Reshaping an antibody against a bacterial helix-turn-helix regulator

The starting design is an antibody Fv whose heavy chain (HC) and light chain (LC) sit across a short loop and the nearby helices of a bacterial helix-turn-helix transcriptional regulator. All structures here are modeled, and every binding outcome is a prediction drawn from them, not a measurement.

The target: MNLAKLRGVLAEKGITQRELAKKLGLTTKSVNAKLNGRCKISVDEAASMSKILELKEPSRIFFD

The starting design: VH: QVQLVQSGAEVKKPGASVKVSCKASGYTFTDYVIHWVRQAPGQGLEWMGYIYPEDGFTKYNEKFKGKATMTSDTSASTAYMELSSLRSDDTAVYYCARNLSEENPALAYWGQGTTVTVSS VL: DIVMTQSPSTLSASVGDRVTITCKASQSVLDDLAWYQQKPGKAPKLLISDASSLQSGVPSRFSGSGSGTEFTLTISSLQPDDFATYFCQQYNSHPWTFGQGTKLEIK

Co-folded model of the target and the binder:
């Protein structure tokens, strides 16, 4: 899982962790922990993030 | 005052569909997700999914994919959940609920519940 | 899915008793845990969020504690209004899951 690339997509799209958390129905604290590798991102959450962020190649983030 | 008012009880036959409504008031409808929670008779609570009315984004519990369809009408400040191909084990009370705040997803505001009874 | 296991399933107690209900998560949910009270025929009522944050209007005899995988709800001096079913719920991870419930009954 390439968390640096995932955080880079957020920065590129101008989407804050707060905005992502709001749309995922999670706390900003838990999203921060997930994006920094302190907490796991579930397969279900990865699918939601891919949809929300409109990822072109989600496998390069979540399966690498 | 945040308030969620649901449509009334429904009695349906197996194979039919039902659409439950949840009208929101007292806040900006598009700012918060609306969750749906199921409770079968004498049972616990089951999270079904949510809708984010701002853009219609939905997330379903896998158990209810294909059974439930969640939509919203922002001009009416109303969320909907449609249940298709009803079976007797779909008999339950269905609640809509809103998160406490933008920073806290705990379910602070609940509709009164809609009883759906599926019987022949 | 994160399994939330409550104990006990049923608890008999008297007015004035101190009661404790536990909730165990199958993996860490940090402090992303809520407690709800539900009375027959009524919607659940949020008591506690973030494991320990008491909601406005909830009596101070209710308290929550724990983090990670183990959580407790405590009622310090049981009142007649507190006989109900209590649920824990995690909101750390999709899908959101509830405990099976603890029914608190009059002894």
């Amino acid at each position: 899982m390439n968390l640096a690339k995932l955080r880079g997509v957020l920065a590129e799209k101008g989407i804050t962790q707060r905005e992502l958390a709001k749309k995922l129905g999670l706390t900003t604290k838990s999203v921060n922990a997930k994006l920094n590798g302190r907490c796991k991102i579930s397969v279900d959450e990865a699918a939601s993030m891919s949809k929300i962020l409109e990822l072109k190649e989600p496998s390069r983030i979540f399966f690498d | 005052q945040v308030q969620l008012v649901q449509s009334g009880a429904e009695v349906k036959k197996p194979g039919a569909s039902v659409k439950v409504s949840c009208k929101a008031s007292g806040y900006t409808f598009t700012d918060y997700v609306i969750h749906w929670v199921r409770q079968a008779p004498g049972q616990g609570l089951e999270w079904m999914g949510y809708i984010y009315p701002e853009d219609g984004f939905t997330k379903y519990n896998e158990k209810f994919k294909g059974k439930a369809t969640m939509t919203s009408d922002t001009s009416a400040s109303t969320a909907y959940m449609e249940l298709s191909s009803l079976r007797s084990d779909d008999t339950a009370v269905y609640y809509c609920a809103r998160n406490l705040s933008e920073e806290n997803p705990a379910l602070a505001y609940w509709g009164q519940g809609t009883t759906v009874t599926v019987s022949s | 899915d994160i399994v939330m296991t409550q104990s006990p399933s049923t608890l008999s107690a008297s007015v004035g008793d101190r009661v404790t209900i536990t909730c165990k998560a199958s993996q860490s949910v940090l402090d992303d845990l809520a407690w709800y009270q539900q009375k027959p025929g009524k919607a659940p009522k949020l008591l506690i969020s973030d494991a320990s944050s008491l909601q406005s209007g909830v009596p101070s005899r209710f308290s929550g504690s724990g983090s990670g995988t183990e959580f407790t709800l405590t009622i310090s001096s049981l009142q007649p209004d507190d006989f109900a079913t209590y649920f824990c719920q995690q909101y750390n991870s999709h899908p959101w899951t509830f405990g099976q419930g603890t029914k608190l009954e009059i002894k």

Numbering is sequential along each chain. Binder residues carry HC or LC, and residues without a prefix belong to the target.

At the center, HC P105, LC Y91 and LC W96 cover the target's G25–T27 loop. HC Y50, HC Y52 and HC F57 lie against the preceding helix, at K22 to L24, while LC H94 reaches D44 and E45. Around them, acidic binder side chains pair with R18, K22, K23 and K29. Each step is compared with the parent sequence, meaning the best design so far.

1. What consequence do HC Y52E and HC P105I have for binding? Predicted binding becomes much weaker. In the parent sequence, HC Y52 in CDR-H2 rests against K22 and K23, and HC P105 in CDR-H3 covers the central loop. The variant cannot be placed reliably on the target, so there are no new contacts to interpret, and neither substitution alone can be blamed.

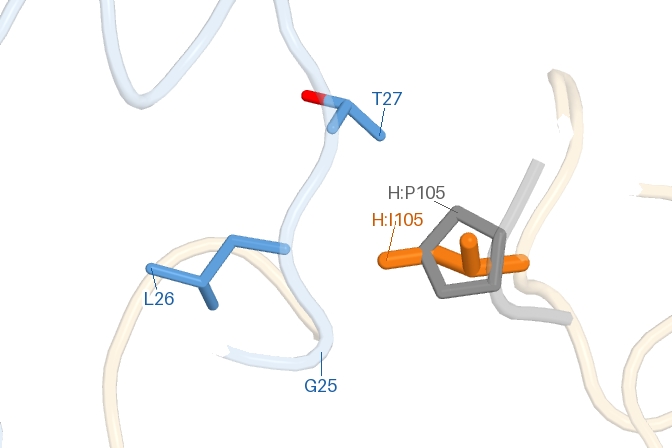
HC P105I is shown beside G25, L26 and T27, with the old side chain in gray, the new one in orange and target residues in blue. Dashes in these pictures mark polar contacts in a single prediction; some don't hold up in repeat predictions, and the text doesn't count them.

2. Is binding gained or reduced with HC P105I alone? Reduced, the prediction says. Isoleucine keeps L26 and T27 but loses G25. LC W96 also leaves G25, and LC H94 loses packing against L24 and D44, although HC Y50 picks up G25. The compact proline ring probably fits this loop better than a branched side chain.

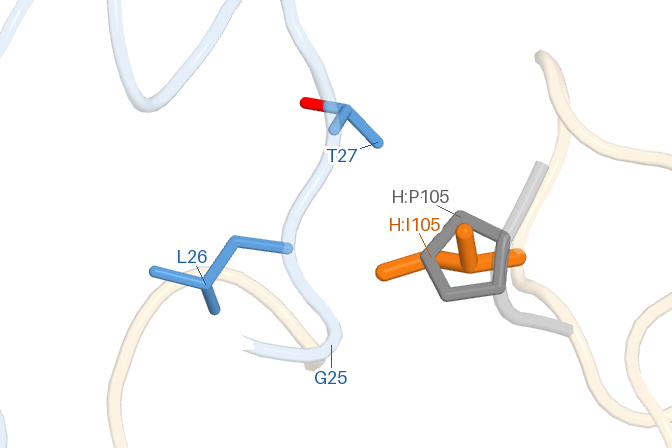
HC P105I is shown with target residues G25, L26 and T27.

3. Is the HC V33H variant expected to bind less well than the parent sequence? No; better binding is predicted. The valine in CDR-H1 only grazes K22, whereas histidine lies against it and hydrogen bonds to its backbone. A longer, polar side chain seems to bridge a gap here, and the substitution is carried forward.

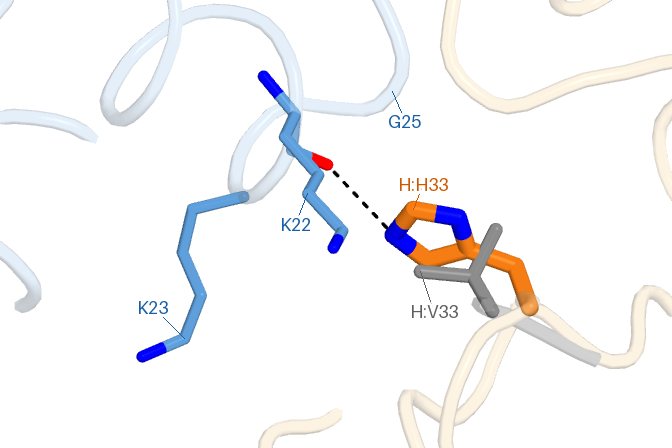
HC V33H is shown with target residues K22, K23 and G25.

4. Is binding diminished in the HC F57P variant? Yes, it is predicted to be. The phenylalanine in CDR-H2 spans K23, K51 and I52. Proline no longer reaches K51, and HC Y52 loses its packing against K23. The broad aromatic ring likely covers more of this surface, including the lysines' hydrocarbon stems, and it stays.

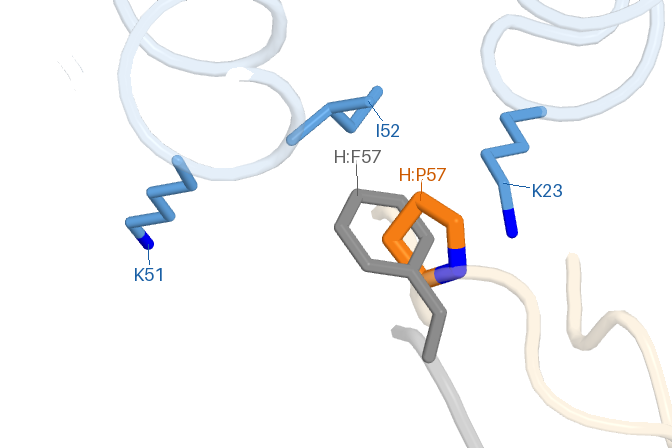
HC F57P is shown with target residues K23, K51 and I52.

5. Is it true that a variant with HC N99H and LC H94I is expected to bind about as well as the parent sequence? False; it is predicted to bind better. HC position 99 in CDR-H3 makes no lasting target contact either way. In CDR-L3, LC I94 gives up histidine's contacts with L24, keeps those with D44 and E45, and adds a hydrogen bond from its backbone to S42. HC H33 also shifts its hydrogen bond from the backbone of K22 to that of K23. The contacts suggest a role for the isoleucine, but the substitutions are not separated, and both are kept.

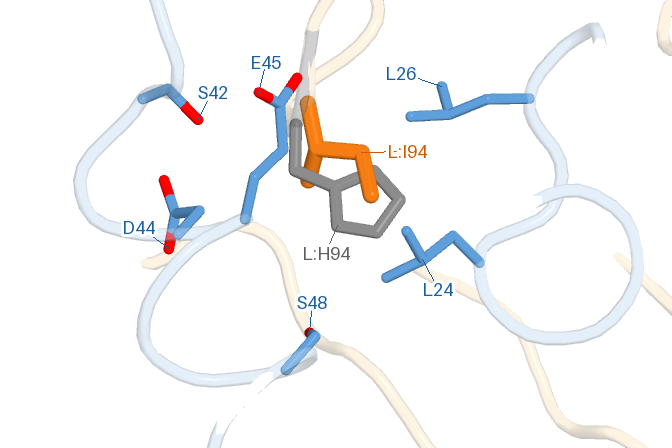
LC H94I is shown with target residues including L24, S42, D44 and E45.

6. What do HC E103D and LC D31E do to binding? Predicted binding becomes stronger. The shorter HC D103 in CDR-H3 trades a salt bridge with R18 for hydrogen bonds to the side chain and backbone of T28. The longer LC E31 in CDR-L1 preserves the salt bridge with K29. Both keep their charge, so reach is the likely difference, and the pair enters the parent sequence.

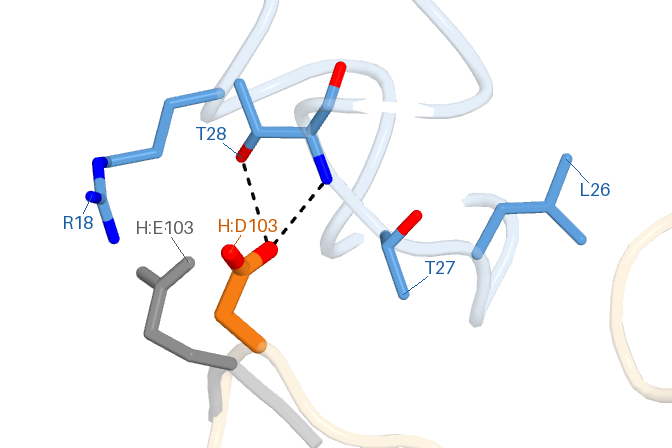
HC E103D is shown with target residues R18, L26, T27 and T28.

7. Is binding gained or reduced with LC W96A? Reduced, as modeled. The tryptophan in CDR-L3 lies over G25 and L26, while alanine makes no consistent contact. Glycine leaves the target's backbone exposed, and a large flat ring plausibly suits that surface. Hydrogen bonds gained elsewhere do not appear to compensate, so tryptophan stays.

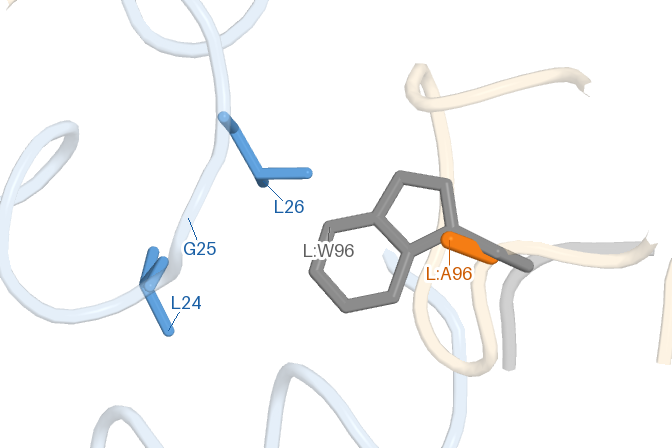
LC W96A is shown with target residues L24, G25 and L26.

8. Is poorer binding expected with HC H33Y and LC L30S? Yes, much weaker binding is predicted. HC H33 had held K23 through packing and a hydrogen bond, and LC L30 in CDR-L1 had touched S30 and C39. No dependable bound arrangement emerges for the variant. Tyrosine may be too bulky or serine too small, but this step cannot tell which.

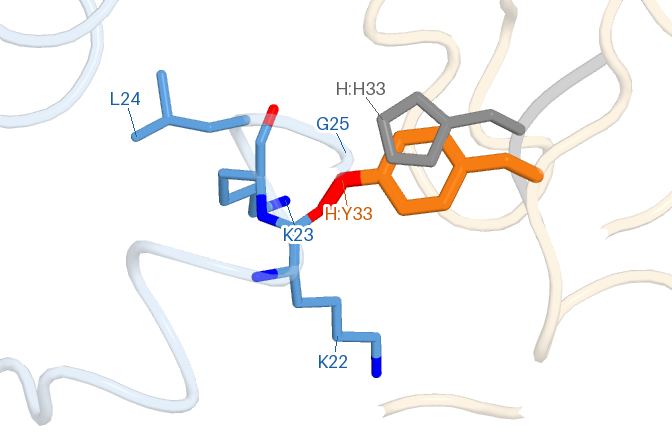
HC H33Y is shown with target residues K22 through G25.

9. Is it true that the LC I94V variant and the parent sequence are expected to bind about equally? False; the variant is predicted to bind far worse. Valine retains the backbone hydrogen bonds to S42 and E45 and the packing against D44 and E45. Elsewhere, HC H33 swings back to K22 and HC F57 leaves S48, but these shifts do not readily explain so large a loss.

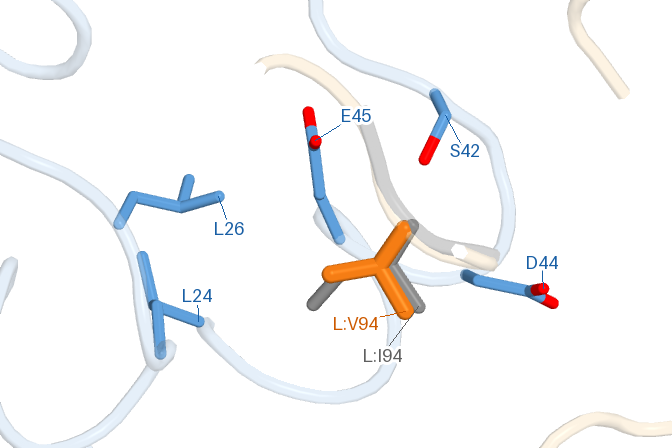
LC I94V is shown with target residues including S42, D44 and E45.

10. Is binding diminished with HC Y50E and LC W96P? Yes, predicted binding falls. HC Y50 in CDR-H2 had leaned on L24 and hydrogen bonded to its backbone, whereas glutamate merely brushes G25. LC P96 loses the tryptophan's hold on the loop, and the salt bridge from HC K59 to D44 disappears too. Removing both rings probably hollows out the center of the interface.

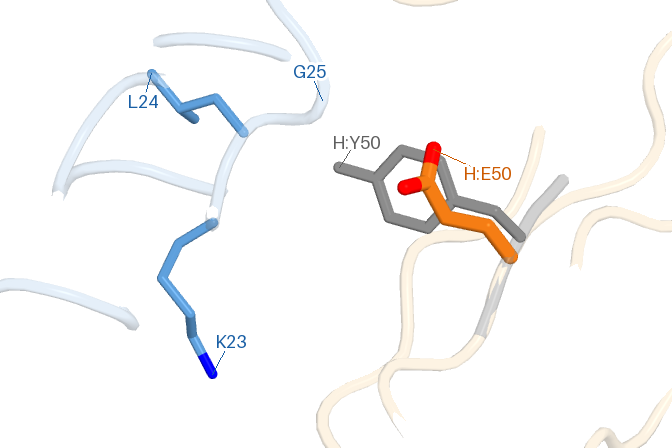
HC Y50E is shown with target residues K23, L24 and G25.

11. What consequence do HC D103E and LC I94Q have? Computed binding becomes weaker. HC E103 returns to R18 and abandons T28. LC Q94 adds hydrogen bonds to S48 and the backbone of L24 but stops packing against D44, which also loses its salt bridge with HC K59. New polar contacts need not repay what they displace, though either substitution could be responsible.

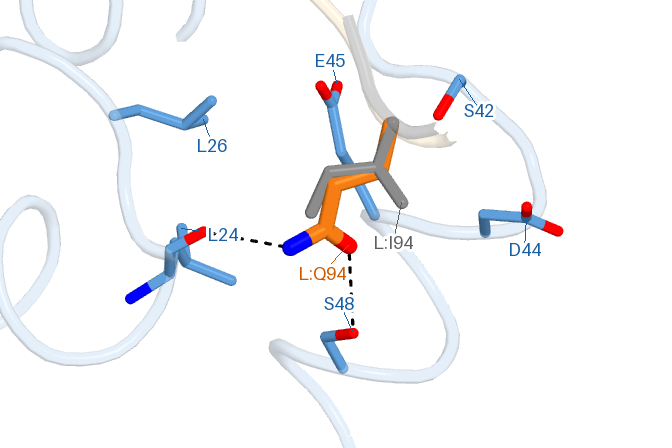
LC I94Q is shown with target residues including L24, D44, E45 and S48.

12. Is binding gained or reduced with HC K59T and HC D103N? Neither; the prediction is about unchanged. In CDR-H2, HC T59 exchanges the lysine's contacts with D44 for a hydrogen bond to S48. HC N103 bonds to R18 instead of T28, and LC D32 gains a hydrogen bond to T27. These trades may roughly cancel, and the parent sequence stays as it is.

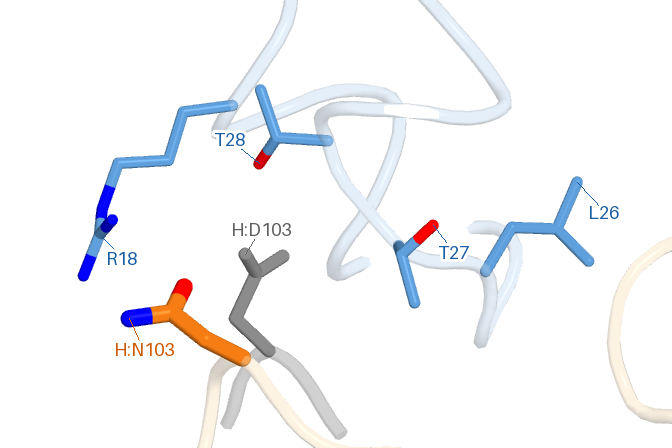
HC D103N is shown with target residues R18, L26, T27 and T28.

13. Would the LC D32L variant be expected to bind less well? Yes, weaker binding is predicted. The aspartate in CDR-L1 only skims T27 and S30, and leucine settles against both. Although other light chain contacts form, LC L30 loses S30, HC P105 loses G25 and HC H33 stops packing against K23. Leucine may be unsettling its neighbors as it presses into this polar patch.

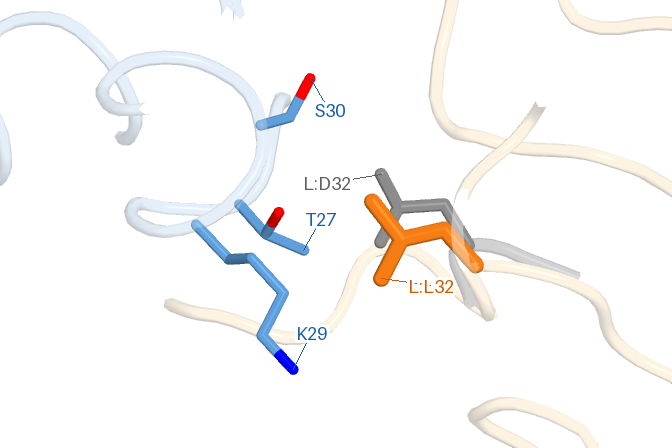
LC D32L is shown with target residues T27, K29 and S30.

14. Is binding diminished with HC D55R and HC E102D? Yes, greatly, according to the prediction. HC D55 in CDR-H2 had formed a salt bridge with K23, but arginine finds no stable partner, and HC F57 loses K23 and S48. In CDR-H3, HC D102 keeps the contacts with K22 and adds a salt bridge to R18. Reversing the charge beside K23 is the likelier cause, though it is not tested alone.

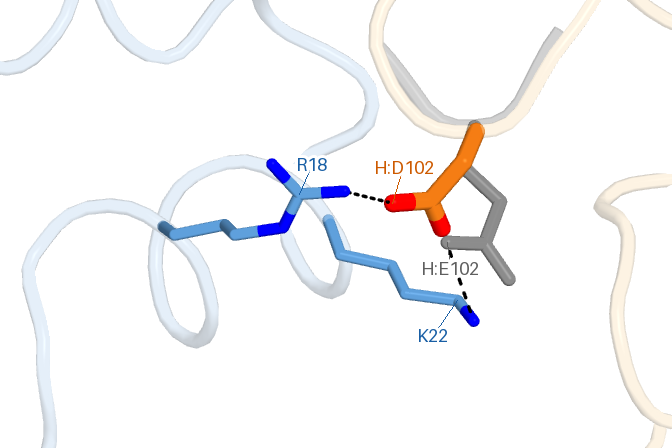
HC E102D is shown with target residues R18 and K22.

15. Is it true that LC S93D and LC W96P leave predicted binding about the same? False; the variant is expected to bind far worse. LC S93 in CDR-L3 had hydrogen bonded to E45. Aspartate engages K34 and S42 but puts a negative charge beside E45, while proline again loses the central loop and LC I94 lets go of S42 and D44. Repulsion and lost packing may both contribute.

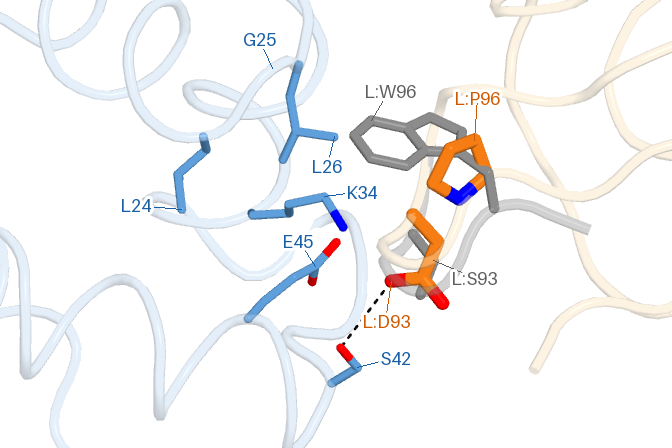
LC S93D and LC W96P are shown with target residues including G25, L26, K34, S42 and E45.

The best design is the one from step 6, carrying HC V33H, HC N99H, HC E103D, LC D31E and LC H94I. Its interface is confidently modeled, and it is predicted to bind far better than the start.

The final design: VH: QVQLVQSGAEVKKPGASVKVSCKASGYTFTDYHIHWVRQAPGQGLEWMGYIYPEDGFTKYNEKFKGKATMTSDTSASTAYMELSSLRSDDTAVYYCARHLSEDNPALAYWGQGTTVTVSS VL: DIVMTQSPSTLSASVGDRVTITCKASQSVLEDLAWYQQKPGKAPKLLISDASSLQSGVPSRFSGSGSGTEFTLTISSLQPDDFATYFCQQYNSIPWTFGQGTKLEIK

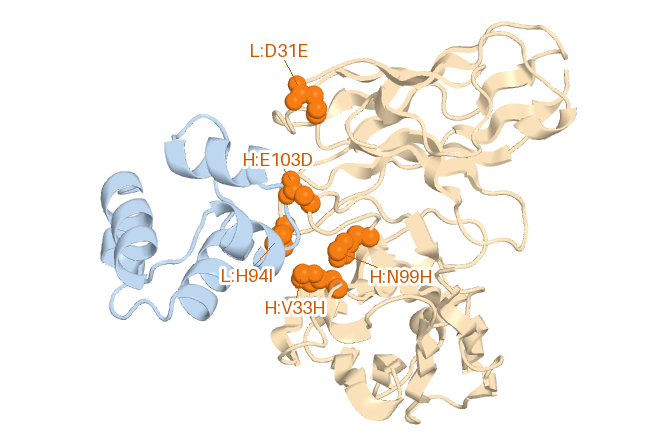
The final complex is shown with the target in pale blue, the binder in pale orange and side chains that differ from the start as orange spheres.

The predictions favor a binder that covers the G25–T27 loop closely, with a compact proline at HC 105 and a broad tryptophan at LC 96. Along K22 to L24, they favor histidine at HC 33 and an aromatic ring at HC 57. The tyrosines at HC 50 and HC 52 also look worth keeping, although each is replaced only in a pair. Against D44 and E45, isoleucine is preferred at LC 94, where even valine fares poorly.

Around this core, the favored design places acids at HC 55, HC 102 and LC 31 opposite target lysines, and a short hydrogen-bonding side chain at HC 103. That position and HC 59 tolerate a joint change to neutral polar residues. The predictions argue against stripping out the central rings or putting leucine at LC 32 and, more tentatively, against placing positive charge near K23 or negative charge near E45.